A binder for this phage protein has to cover a largely helical surface where acidic side chains and amides lie among aromatic and aliphatic groups. The chemical problem is to bury the nonpolar patches while giving their polar neighbours partners to replace the water they lose.

Target sequence: MTRVNKTVNNLKRVWQQLDDASGAVYNALENLAQMTDLDQKIKRQVDMIDVTRIDGLKQEIEEMIKEKGGNVND

Starting binder, a 92-residue miniprotein: SEAKEFARELRREVYNALRNPEITKEDLIELLKKVKEKLEEYAKKNSDEESKKALKRVYNHVAFNVRKKAKKRGLESEEIQELIEEIRKLVQ

Backbone model:
Amino acid sequence: MTRVNKTVNNLKRVWQQLDDASGAVYNALENLAQMTDLDQKIKRQVDMIDVTRIDGLKQEIEEMIKEKGGNVND
Amino acid sequence: SEAKEFARELRREVYNALRNPEITKEDLIELLKKVKEKLEEYAKKNSDEESKKALKRVYNHVAFNVRKKAKKRGLESEEIQELIEEIRKLVQ
């Protein structure tokens, strides 16, 4: 039980780190998308970035936390 | 916080909706209208700095992912762009 609590706390910490990182990435990418003077090469690189992989991983971590009796929101 | 939970749940809803491989232009428009309505409702009741940051994060997530999905699927339209801009102004 003590090991399960440490695991849930670690998963919550990682979840928060991913949430903060993806938020920063989305902010930067949206700022780039608002620029009208970007080189087409850069626009294509932005289009290639798939931040939803982080969103998917966060959902998996939420499921793992729930399976262990925790909740990411608390 | 309540603001973070609201924004998180809304981003999750958007993420799950955009996973639909048969999503249509009308689906994207409906999704954006729903996001706009939910953000409007929340913003009327909550104007603190934490709430503003949380709503901005929803905008960044929705705008980027909907534009990308629309471009990839050939679903771009003036209405989609207008809705994204309306959401941006709302959370500004």

All structures and binding changes described here are computational predictions, not observations. Each step makes swaps in the template, the best binder so far, and is judged against it. Target residues are marked as such; all others belong to the binder.

## Step 1

Once Tyr15Phe + Arg67Lys is made, the binder is predicted to grip the target more loosely than the template does. Phe15, in helix 1, touches target Thr52, Asp55, Gly56 and Gln59, as tyrosine does. Lys67, in helix 3, preserves the salt bridge to target Glu30. These contacts leave the loss unexplained, and the starting design remains the template.

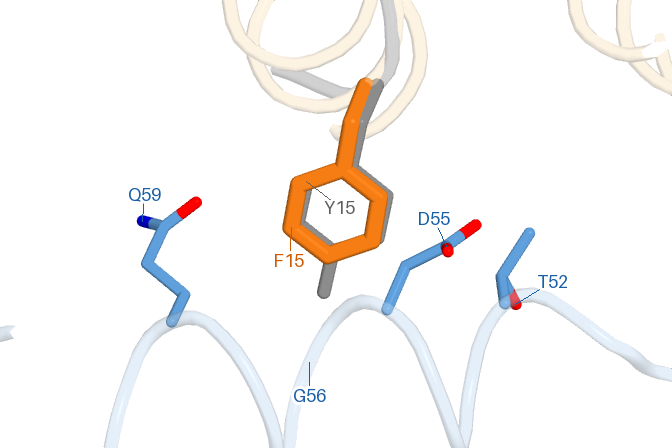
Tyr15Phe beside target Thr52, Asp55, Gly56 and Gln59, with the old side chain gray, the new one orange and target residues blue. Dashes in these pictures mark polar contacts in a single prediction; the description keeps to bonds found in a majority of the models.

## Step 2

Tyr15Phe + Phe64His is expected to raise affinity. Phe15 again keeps its neighbours. In helix 3, His64 retains phenylalanine's contacts with target Tyr26 and Leu29, leaves target Val46, and hydrogen-bonds to the backbone of target Ile49. A ring that also satisfies a loop backbone group plausibly helps, although neither swap is isolated and nearby contacts shift too. Both swaps enter the template.

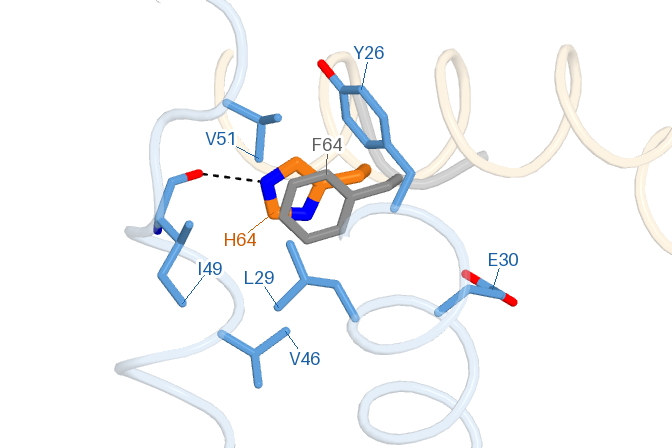
Phe64His among target Tyr26, Leu29, Glu30, Val46, Ile49 and Val51.

## Step 3

His61Ile + Arg67Gln leaves a much weaker predicted binder, with no reliable placement on the target. In the template, His61 of helix 3 rests on target Tyr26 and hydrogen-bonds to target Asp55, while Arg67 pairs with target Glu30. Losing that charge pair, or introducing a β-branched residue into the helix, could be responsible. Neither swap is kept.

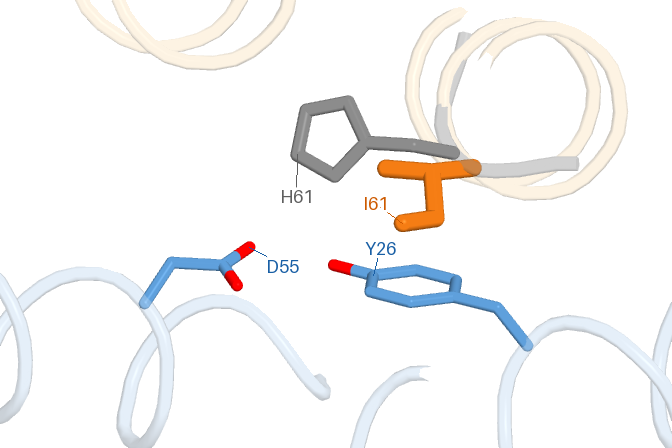
His61Ile laid onto the earlier design's pose, near target Tyr26 and Asp55.

## Step 4

With Asn60Trp + Asn65Trp, the modelled binder falls far short of the template, and its docking is uncertain. Both helix 3 asparagines normally touch target Tyr26; Asn60 hydrogen-bonds to target Asn27, and Asn65 to Tyr26 itself. Bulky indoles probably cannot fit where these small amides sit. The template stands.

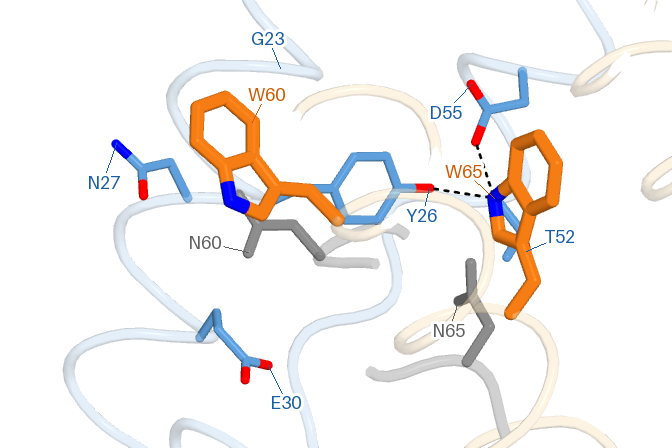
Asn65Trp and Asn60Trp with target Gly23, Tyr26, Asn27, Glu30, Thr52 and Asp55.

## Step 5

Following His61Met + Gln81Glu, the complex shows essentially unchanged predicted binding. Met61 stays against target Tyr26 but gives up the hydrogen bond to target Asp55, which therefore seems dispensable. Position 81, in helix 4, has no persistent target contact before or after. The pair is not adopted.

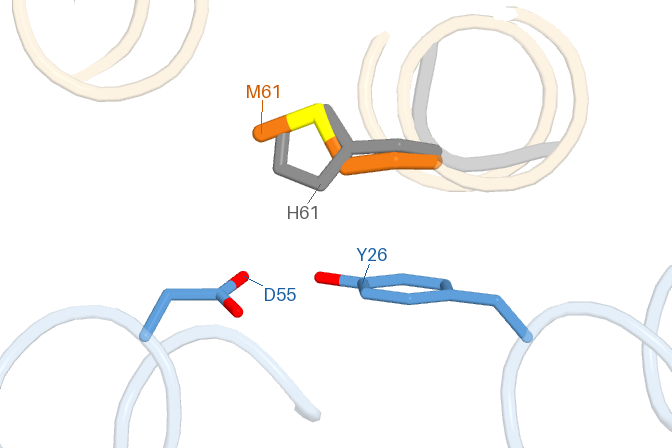
His61Met next to target Tyr26 and Asp55.

## Step 6

If Phe15Trp + Tyr59Phe is made, the binder is expected to bind far worse. Trp15 reaches the same target residues as phenylalanine, though the larger ring may fit less well. Phe59, in helix 3, still touches target Glu30 but lacks the hydroxyl that hydrogen-bonds to it. Either could matter, and both are discarded.

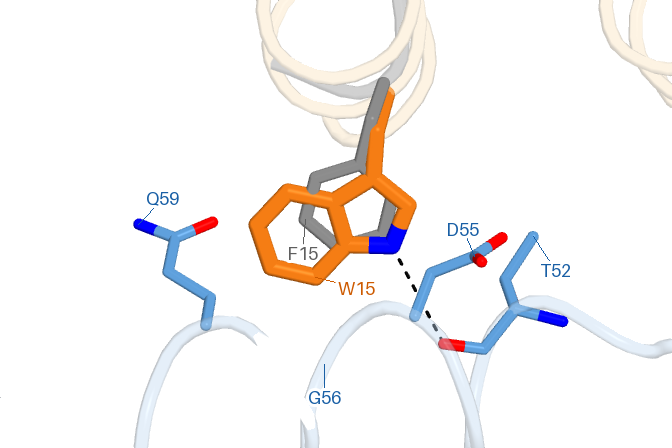
Phe15Trp against target Thr52, Asp55, Gly56 and Gln59.

## Step 7

Arg11Pro + Asn65His gives a far looser predicted grip than the template's. Pro11 abolishes the salt bridge to target Asp19 and probably distorts helix 1. His65 keeps the bond to target Tyr26 and adds contacts with target Thr52 and Asp55, but the hydrogen bond of His64 moves from the backbone of target Ile49 to that of Val51. The template is retained.

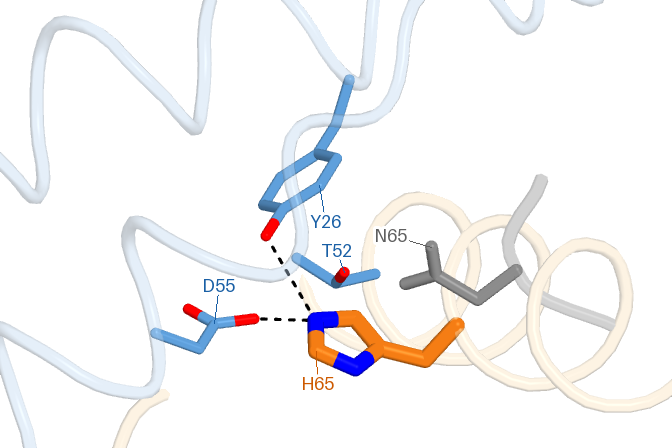
Asn65His with target Tyr26, Thr52 and Asp55.

## Step 8

His61Met + Lys68Pro is expected to lower affinity. Met61 again touches only target Tyr26. Lys68 lies along target Met48, Ile49 and Asp50, whereas proline reaches only target Asp47, and the salt bridge from Lys71 to that aspartate disappears. Since His61Met is tolerated in step 5, proline in helix 3 is the likelier cause. Neither is carried forward.

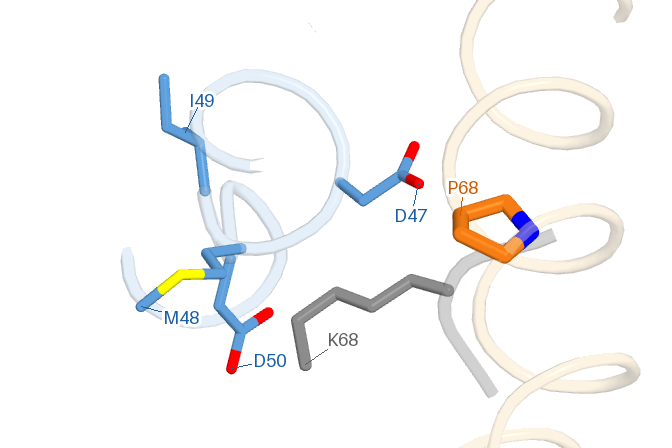
Lys68Pro alongside target Asp47, Met48, Ile49 and Asp50.

## Step 9

Arg57Lys + His61Met yields a stronger predicted binder. Lys57, in helix 3, keeps the salt bridge to target Asp19, loses arginine's hydrogen bond to that residue's backbone, and avoids its close approach to the positive target Lys58. Met61 rests on target Tyr26 without bonding to target Asp55. Given the neutral step 5, reduced repulsion at position 57 is a reasonable inference. Both swaps join the template.

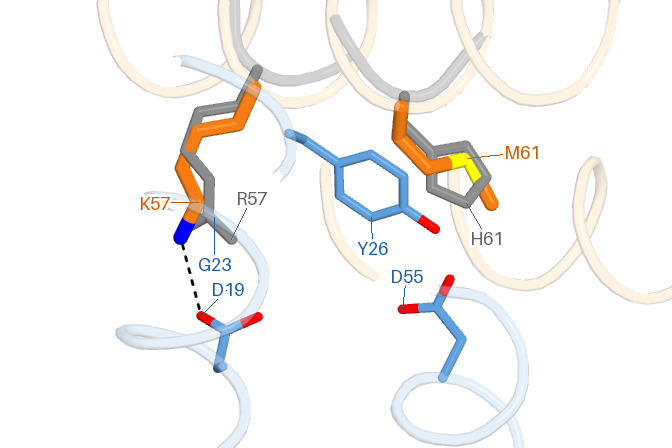
Arg57Lys and His61Met with target Asp19, Gly23, Tyr26 and Asp55.

## Step 10

Carrying Lys57Tyr + Arg67Met, the binder is predicted to underperform the template badly, and no dependable complex emerges. The swaps remove the positive partners of target Asp19 and Glu30, which suggests that charge pairing helps to anchor helix 3. Both are dropped.

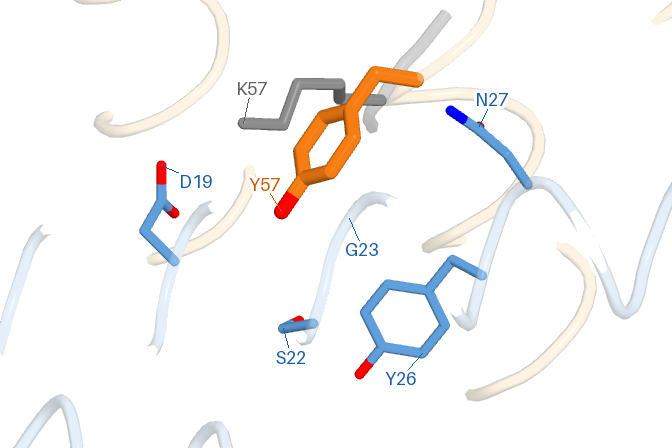
Lys57Tyr near target Asp19, Ser22, Gly23, Tyr26 and Asn27.

## Step 11

Following Phe15Thr + Lys71Asn, the modelled complex shows impaired binding. Threonine only grazes target Asp55 and Gln59, leaving much of the ring's footprint uncovered. Asn71, in helix 3, trades a salt bridge to target Asp47 for glancing contact. Both losses may contribute, and the template is unchanged.

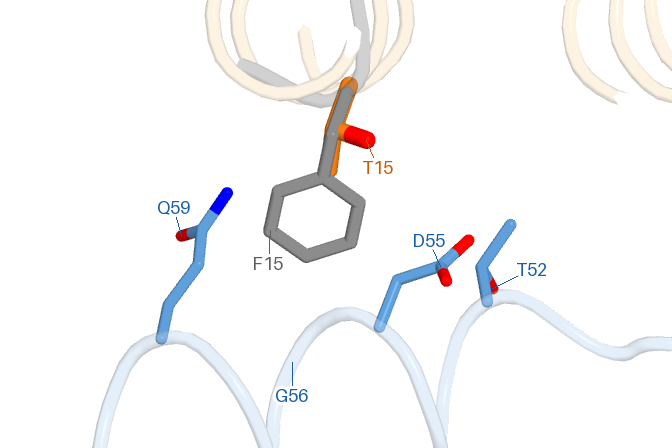
Phe15Thr facing target Thr52, Asp55, Gly56 and Gln59.

## Step 12

If Met61Ala + Asn65Asp is made, predicted binding is much worse. Ala61 still touches target Tyr26, but offers less surface. Asp65 keeps the hydrogen bond to that tyrosine while placing a negative charge near target Asp55. Repulsion and thinner packing are both plausible causes. The pair is set aside.

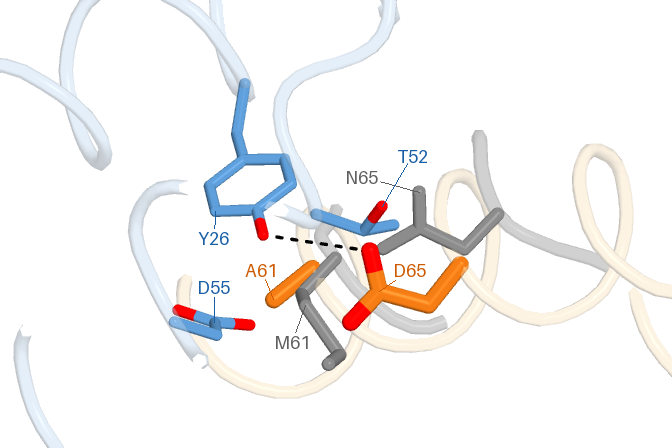
Asn65Asp and Met61Ala around target Tyr26, Thr52 and Asp55.

## Step 13

Once Phe15Asn + Tyr59Asn is made, the binder is expected to hold the target far more loosely. Asn15 replaces broad ring contact with a hydrogen bond to target Asp55. Asn59 scarcely reaches target Glu30 and no longer bonds to it. Small amides appear to be poor substitutes for these rings, and neither is kept.

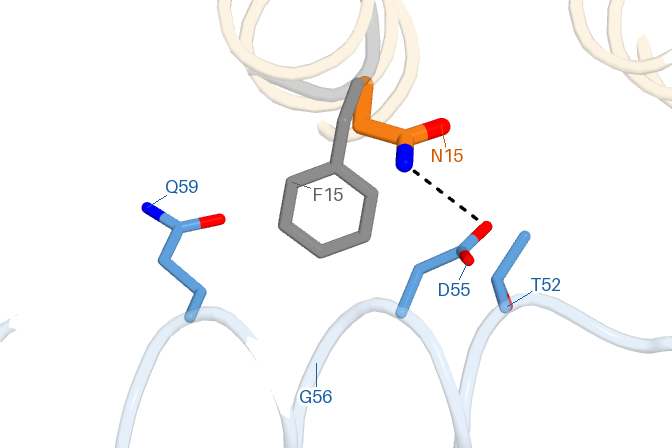
Phe15Asn opposite target Thr52, Asp55, Gly56 and Gln59.

## Step 14

Asn16His + Arg67Tyr is expected to lower affinity sharply, and the binding mode becomes uncertain. The swaps replace the helix 1 amide that hydrogen-bonds to target Gln59 and the cation that pairs with target Glu30. As in steps 3 and 10, an uncharged residue 67 accompanies an unresolved complex, though never as the sole change. The template stands.

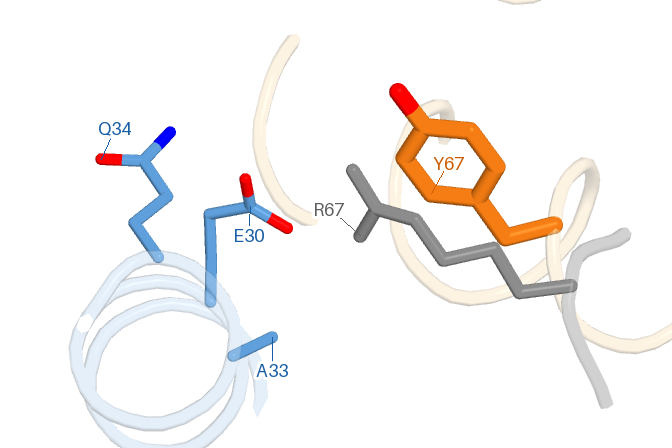
Arg67Tyr near target Glu30, Ala33 and Gln34.

## Step 15

Arg11Leu + Asn60Ala leaves a far weaker binder in the prediction. Leu11 forfeits the salt bridge to target Asp19 and finds no lasting contact. Ala60 touches target Tyr26 but loses target Glu30 and the hydrogen bond to target Asn27. Phe15 also sheds most of its contacts, suggesting that these polar links help to seat it. Both swaps are discarded.

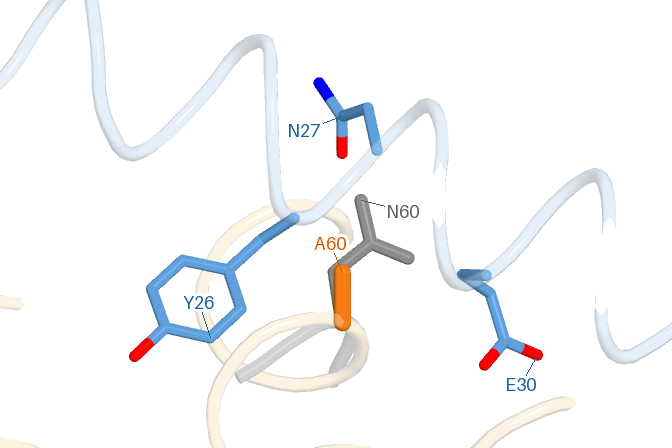
Asn60Ala with target Tyr26, Asn27 and Glu30.

## Step 16

With Met61Tyr + Asn65Ile, the computed binder trails the template by a wide margin. Tyr61 keeps target Tyr26 and gains a hydrogen bond to target Asp55. Ile65 touches target Thr52 but loses both contact and hydrogen bond with Tyr26. The new bond apparently cannot offset that loss or possible crowding. Neither swap is adopted.

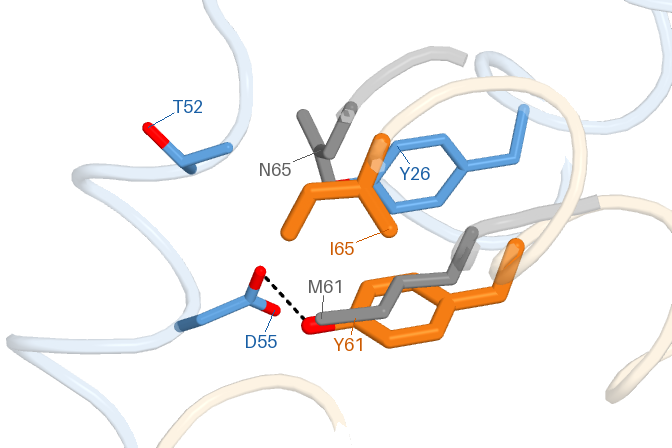
Met61Tyr and Asn65Ile beside target Tyr26, Thr52 and Asp55.

## Step 17

Following Arg67Lys + Arg88Met, the complex shows weaker predicted binding. Lys67 keeps the salt bridge to target Glu30, and position 88, in helix 4, only brushes the target with either side chain. The contacts explain little, but Arg67Lys also accompanies the loss in step 1, hinting that arginine's broader guanidinium group suits this site. The template is retained.

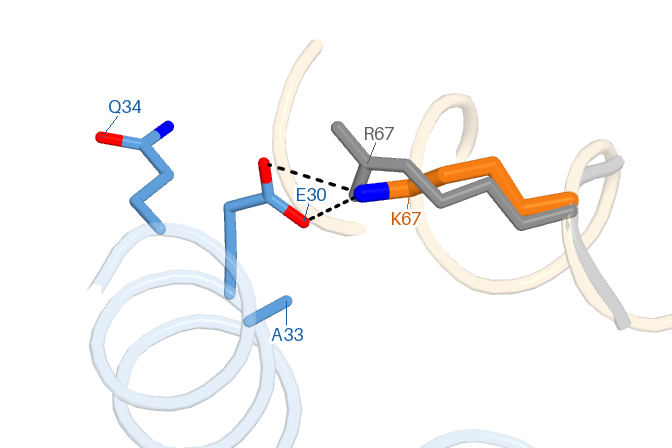
Arg67Lys near target Glu30, Ala33 and Gln34.

## The resulting design

The best design is that of step 9. It carries Tyr15Phe + Arg57Lys + His61Met + Phe64His, has a confidently modelled interface, and is predicted to bind far better than the starting design.

Final sequence: SEAKEFARELRREVFNALRNPEITKEDLIELLKKVKEKLEEYAKKNSDEESKKALKKVYNMVAHNVRKKAKKRGLESEEIQELIEEIRKLVQ

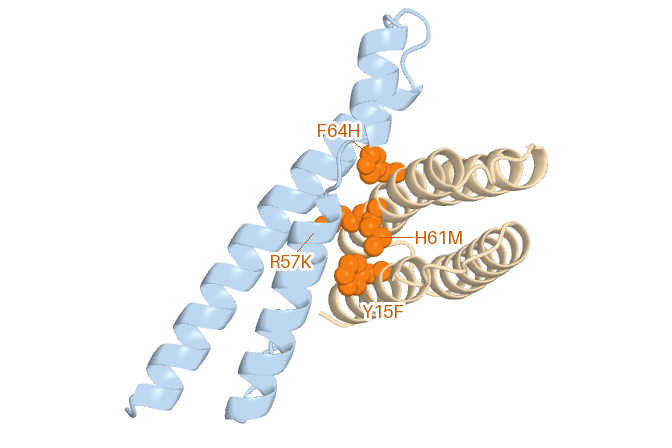
The whole final complex, with the target pale blue, the binder pale orange and side chains that differ from the start as orange spheres.

## What the target wants

Binder helices 1 and 3 carry the interface, although paired swaps leave individual preferences as inferences. Around target Tyr26, the predictions favor small amides at binder positions 60 and 65, methionine or histidine at 61, and at 64 a histidine that also bonds to the target's loop backbone. They favor a phenylalanine-sized ring at 15, over target Gly56 and its neighbours.

The target's acids call for complementary partners: Arg11 and Lys57 for target Asp19, Arg67 and the Tyr59 hydroxyl for target Glu30, and Lys71 for target Asp47, with Lys68 lying along the adjacent loop. The predictions disfavor removing these charges, putting proline in either helix, shrinking or enlarging the ring at 15, crowding positions 60 and 65, and placing an acid beside target Asp55.